# Reading the interface between a nanobody and a MOSC domain protein

The target is a MOSC domain-containing protein from Wenzhouxiangella sp., possibly a single domain of it. The binder is a nanobody (VHH) of 113 residues.

Target sequence: MLKYVSLLETRAGGGSRQTGARLKDDGTILIEGHDLGPGVDVFLGAGMTEYEWALSIKPPGVRALKMALACDDDVLAALGQRFSGDASADLQPFLDSNDVPYEFWSRLGE

Starting nanobody: DVQLQASGGGSVQAGGSLRLSCVASQNLRTMLAVGWYRQVPGSQRERVALIIFLDILYAGSVEGRFTISRDNAKNSIYLQMNNLKPEDSAVYYCRAADYDDYWGQGTQVTVSS

Computed backbone of the complex, before any changes:
């Protein structure tokens, strides 16, 4: 059973975008994104070149996620198969449309 | 290459509403950020509203009156502008970015007293 899966990893134009999912010891799934480079500064301004975010899915939400994926056990493998590359952009809308609860956090940095 | 086409501007009396639209030629759903900017002649473009992932940011002067949204299935970005004031008169530009930065042509909004 996977403990981590990479969903997106791209590098272009002096920047990068990374998205991954991890299974924590308490059964929580953490979906994380990390965006670096001049594209972030263009929108956010003031020398901000880093945007980080996370979606935290607690164990009751993980059960809902498994139901939405029609997945019996290895949820990270199922996420990787369905939401990798460009399809990683569909993961957050999928959570909303299937009423999978999550907590959102973000941070801007230099 | 992504092209953006903004529309929906026009003339309206103060207190009125307008809805701006911006259509992307492709792949809006994978953009890191989308936003609306405005410019009055002789001034710099200013950010009005921005979506970056699940975060939404507004300029203080429009908060509570303007709402930005995106519809990735239609490759579209919207700006709903309510309770318009003469100070909102400007050319409005949509913007989208991933690693590259894309601008629309602009659409004129004129709010009369």

The site combines strands, which carry target T10, R17, D35, Y51, W53 and F104, with helices, which carry target F43, D90 and Q92. All structures and binding effects here are computed, and none is measured in a laboratory.

Numbering runs sequentially along each chain and follows no antibody scheme. Residues belong to the binder unless marked as the target's. Each mutant is made from, and compared with, the best design so far, called the reference.

## CDR2 and the neighbouring loops

What does F to Y at position 53 do to binding?

Prediction: essentially unaltered binding, so the starting design remains the reference. In CDR2, F53 nestles against target Y51, W53, L55, Q92 and F104. Tyrosine keeps these neighbours except target L55. This largely aromatic patch seems to accept either ring, with no evident benefit from the hydroxyl.

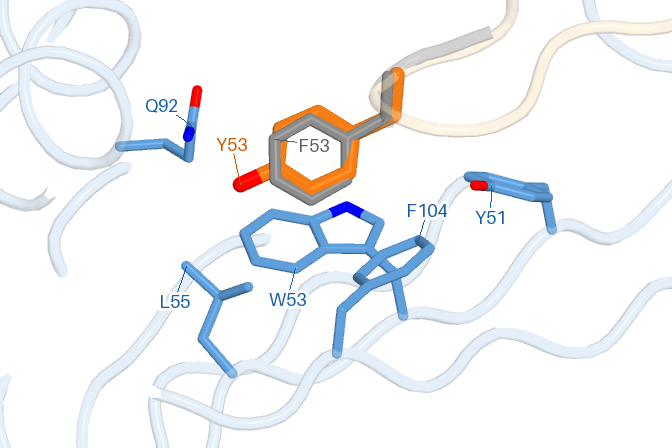
F to Y at position 53 beside target Y51, W53, L55, Q92 and F104, with the old side chain gray, the new one orange and target residues blue. In every panel, a dashed line is a polar contact in that particular model; the text follows the consensus of the predictions, so the two can differ.

Would I regret ordering L to G at position 32 together with L to M at position 54?

Prediction: probably, as binding gets far worse. In the reference, L32 in CDR1 rests against target D35, and L54 in CDR2 against target Q92 and F104. The mutant cannot be placed reliably on the target. Glycine removes a side chain and methionine is more flexible than leucine, but either could be responsible.

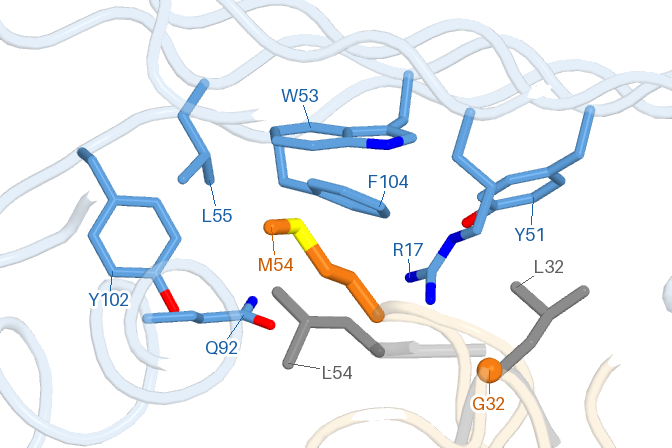
Substitutions at 32 (L to G) and 54 (L to M), with target R17, Q92, Y102 and F104.

How does binding fare with A to T at position 33 and F to I at position 53?

Prediction: severely impaired binding. A33 in CDR1 normally meets target F43, while F53 occupies the aromatic patch. No dependable arrangement emerges for the mutant. A polar group beside a ring may be unwelcome, or isoleucine may replace a flat ring poorly.

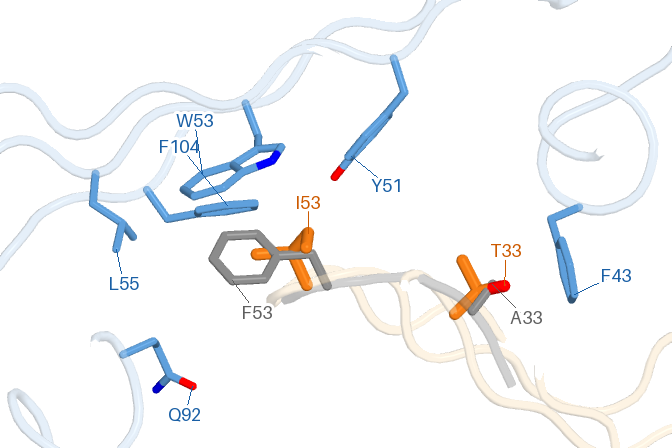
Substitutions at 33 (A to T) and 53 (F to I), with target F43, Y51, W53 and F104.

With L to D at position 54 and R to K at position 95, is the complex more or less stable?

Prediction: much less stable. Aspartate brings charge to where L54 touches target F104 and Q92. In CDR3, R95 lies against target V42 and F43 and hydrogen-bonds to the backbone of the former, a role the shorter lysine may not fill. The mutant's position is too uncertain to tell which matters.

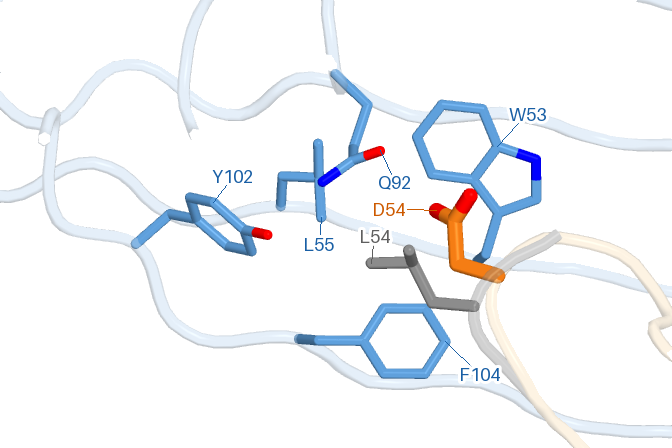
L to D at position 54, overlaid on the reference pose, near target W53, L55, Q92, Y102 and F104.

Does D to E at position 55 make a stronger binder, a weaker one, or no change?

Prediction: a far weaker binder. D55 in CDR2 hydrogen-bonds to target Y51 and S106 and sits against target F104. Glutamate keeps the charge and adds just one methylene, yet no convincing complex forms in the model. Hydrogen bonds depend on distance and angle, so the exact reach of aspartate probably matters.

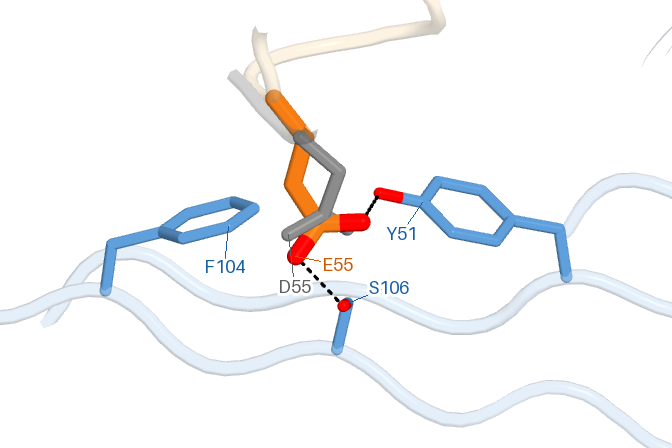
D to E at position 55 beside target Y51, F104 and S106.

Are T to A at position 30 and L to G at position 32 a gain or a loss for binding?

Prediction: a large loss. In CDR1, T30 makes a backbone hydrogen bond with target R17 and touches target D86, while L32 meets target D35. With both trimmed, the binding geometry becomes uncertain. Glycine at 32 has now appeared in two poor mutants, which casts suspicion on it without isolating it.

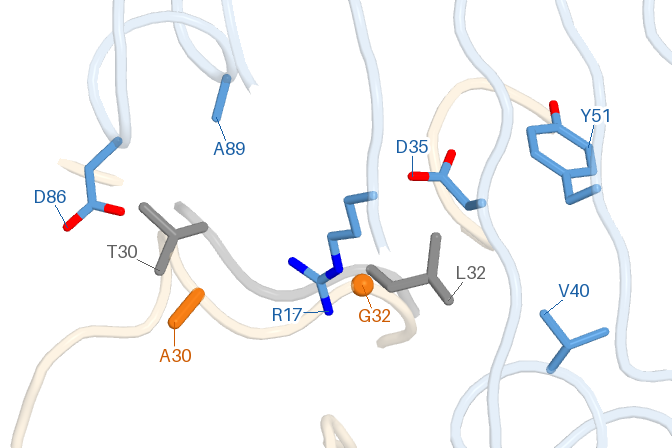
Substitutions at 30 (T to A) and 32 (L to G), with target R17, D35, V40 and D86.

## CDR3 and positions along CDR1 and CDR2

What is the binding consequence of Y to F at position 99?

Prediction: enhanced binding, and this mutant becomes the reference. Y99 in CDR3 lies over target A12, G15, S16 and R17, hydrogen-bonding to target T10 and to the backbone of target T10 and R17. Phenylalanine gives up those bonds, keeps the other contacts and settles against target T10 and R11. A hydroxyl must shed water to enter an interface, and here a close-fitting plain ring appears to be worth more.

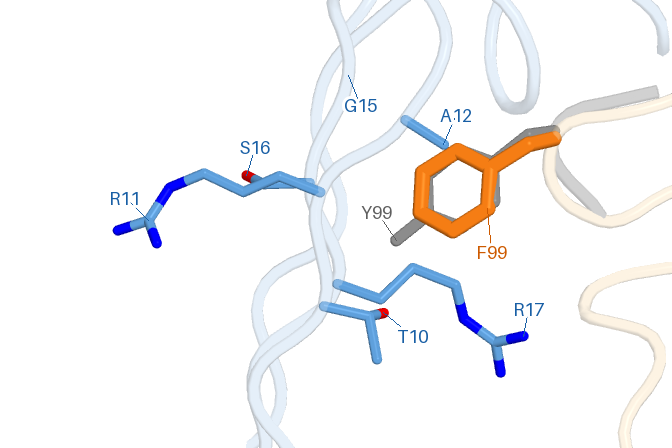
Y to F at position 99 beside target T10, R11, A12, G15, S16 and R17.

Would ordering L to I at position 28 with I to T at position 56 be a cause for regret?

Prediction: not really, as binding is about unchanged, and the reference stays. Neither position 28 in CDR1 nor 56 in CDR2 touches the target consistently, before or after. Framework R47 picks up a contact with target L44, to no clear advantage.

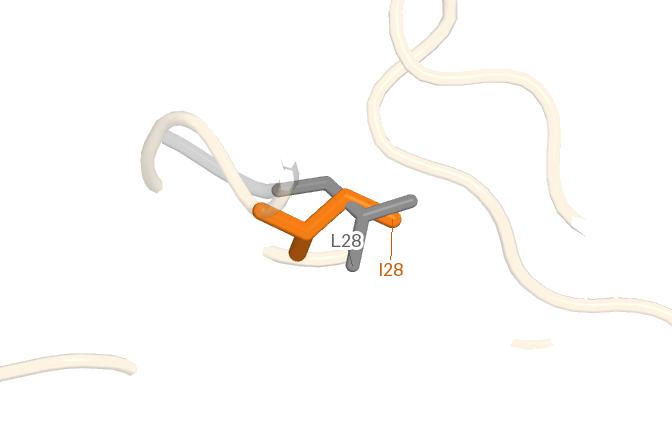
L to I at position 28, with no target residue near enough to draw.

What is the binding outcome of L to D at position 32 and D to S at position 55?

Prediction: badly impaired binding. Aspartate at 32 puts a negative charge where leucine meets the acidic target D35. Serine at 55 may be too short to reach target Y51 and S106. Both explanations are plausible, but the model offers no trustworthy placement to test them.

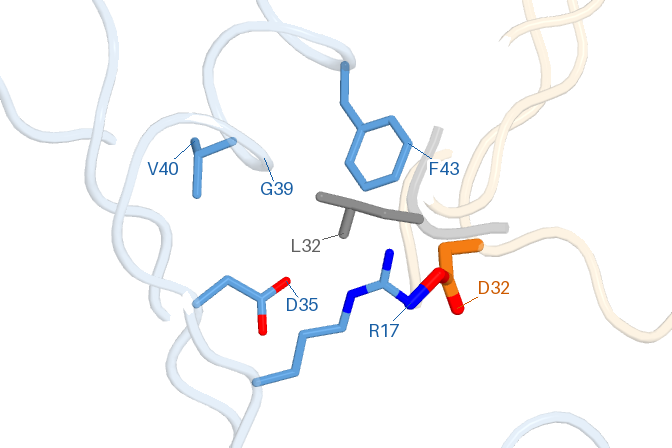
L to D at position 32 near target R17, D35, G39, V40 and F43.

## Around target Y51 and F43

If I to K at position 52 goes into the binder, is the complex more or less stable?

Prediction: less stable. I52 in CDR2 leans on target Y51 and makes a backbone hydrogen bond with it. Lysine keeps both interactions and adds a salt bridge to target D35. L32 also reaches target R17, but F99 loses target T10 and R11. The salt bridge may not repay the cost of stripping water from a charge and disturbing the fit elsewhere.

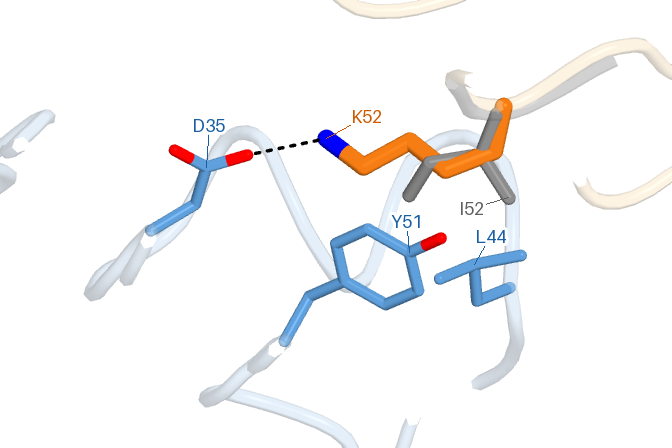
I to K at position 52 beside target D35, L44 and Y51.

Do F to D at position 53 and F to W at position 99 give a stronger binder, a weaker one, or neither?

Prediction: a much weaker binder, with no well-defined position on the target. Aspartate brings charge into the aromatic patch around target W53, and tryptophan may be too bulky for the surface from target T10 to R17. Their effects cannot be separated.

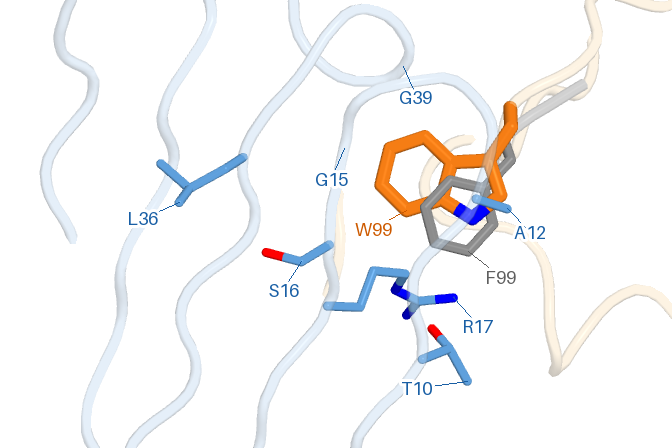
F to W at position 99 near target T10, A12, G15, S16 and R17.

Is V to L at position 34 a gain or a loss for binding?

Prediction: neither, so the substitution is not kept. V34 in CDR1 only grazes target F43, and leucine has no consistent target contact. This position seems to contribute little directly.

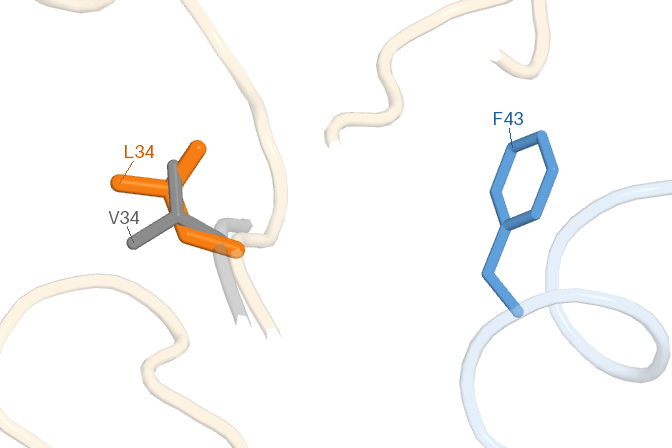
V to L at position 34 near target F43.

What do A to V at position 33 and I to L at position 52 mean for binding?

Prediction: enhanced binding, making this the new reference. Where alanine touches only target F43, V33 also reaches target G39 and V42. L52 preserves the interactions with target Y51 and adds target F43. Elsewhere, R29 gains target A89 and L32 gains target R17 and G39, while R95 and A97 lose target F43 and R95 loses its hydrogen bond to target V42. Fuller nonpolar coverage of the helix may explain the result, with credit going to the pair.

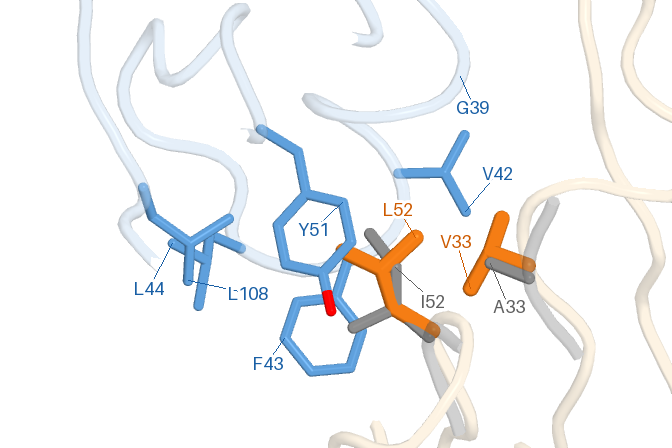
Substitutions at 33 (A to V) and 52 (I to L), with target G39, V42, F43 and Y51.

Would I regret ordering F to L at position 53 with D to N at position 101?

Prediction: probably, since binding gets worse. L53 retains target W53, Q92 and F104 but loses target Y51 and L55. Position 101 in CDR3 stays marginal, brushing target V42 before and target V42 and F43 after. R29, L32 and V33 also shed contacts. The missing ring is the likelier cause, though it is not tested alone.

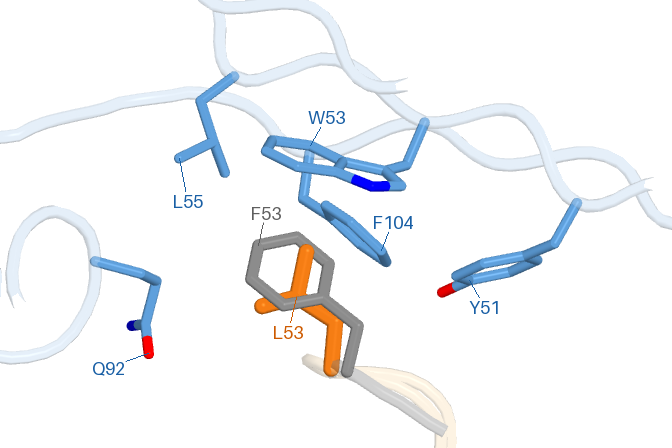
F to L at position 53 beside target Y51, W53, L55, Q92 and F104.

How does binding respond to L to F at position 50 and I to T at position 56?

Prediction: improved binding, and both substitutions enter the reference. In CDR2, L50 touches target F43, whereas F50 spans target V42 and F43. Position 56 goes from no regular contact to skimming target F43. R47 gains a hydrogen bond to the backbone of target V42 and a contact with target L44, and D55 now meets target F43. The larger ring plausibly covers the helix better, especially as T56 appeared earlier in a neutral mutant, but neither substitution is isolated.

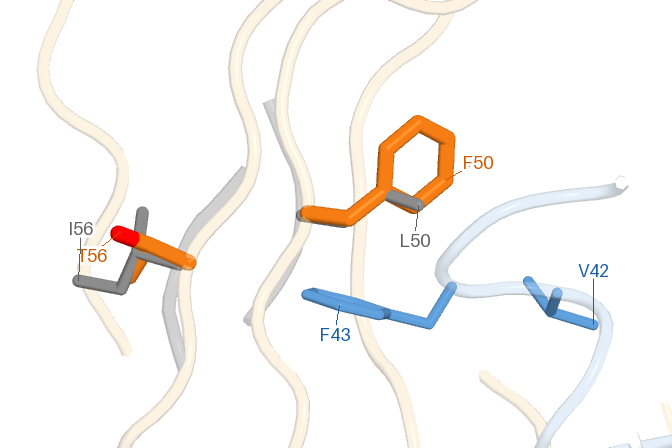
Substitutions at 50 (L to F) and 56 (I to T), with target V42 and F43.

With F to I at position 53 and D to I at position 55, is the complex more or less stable?

Prediction: far less stable. I53 keeps only target Y51 and W53 from the aromatic patch. I55 still touches target Y51 and F104, but loses target F43 and the hydrogen bonds to target Y51 and S106. L54 gains target L55, while L57 loses target L44. Nonpolar bulk apparently cannot stand in for the ring and the carboxylate together.

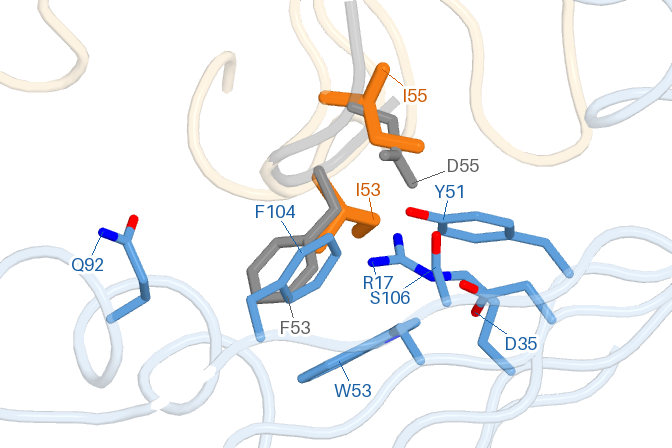
Substitutions at 53 (F to I) and 55 (D to I), with target Y51, W53, Q92, F104 and S106.

Do L to E at position 32 and F to M at position 53 strengthen binding, weaken it, or leave it alone?

Prediction: they weaken it greatly. E32 keeps leucine's contacts with target R17 and D35, loses target V40, and brings its negative charge close to target D35. M53 has the same neighbours as phenylalanine, while R47 and L57 both lose target L44. Repulsion is a likely contributor, though methionine may also fit less well than a ring.

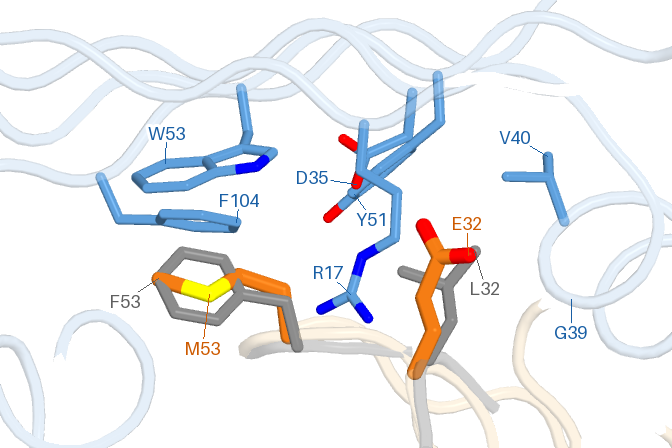
Substitutions at 32 (L to E) and 53 (F to M), with target R17, D35, V40, Y51, W53 and F104.

## The whole interface

The best design carries A to V at position 33, L to F at position 50, I to L at position 52, I to T at position 56 and Y to F at position 99. It is predicted to bind far better than the start, with a confidently modelled interface.

Final nanobody: DVQLQASGGGSVQAGGSLRLSCVASQNLRTMLVVGWYRQVPGSQRERVAFILFLDTLYAGSVEGRFTISRDNAKNSIYLQMNNLKPEDSAVYYCRAADFDDYWGQGTQVTVSS

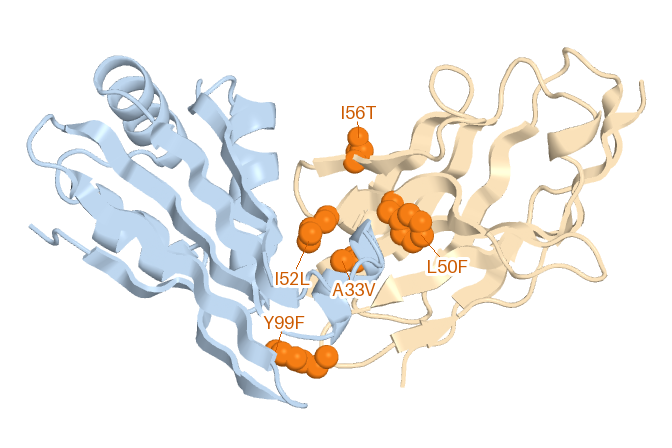
The final complex, with the target pale blue, the binder pale orange and side chains that differ from the start as orange spheres.

The predictions favor nonpolar side chains at 33, 50 and 52, here valine, phenylalanine and leucine, covering the surface around target V42 and F43. They favor an aromatic ring at 53 against target Y51, W53 and F104, and phenylalanine over tyrosine at 99. Aspartate suits 55, where it hydrogen-bonds to target Y51 and S106, and leucine suits 32. L54 is retained, as are the polar links from R29 to target D90, T30 to target R17 and R47 to the target's helix backbone.

The predictions argue against lengthening D55 or placing lysine at 52. With less certainty, because the substitutions come in pairs, they also argue against glycine or an acid at 32 and against losing the ring at 53.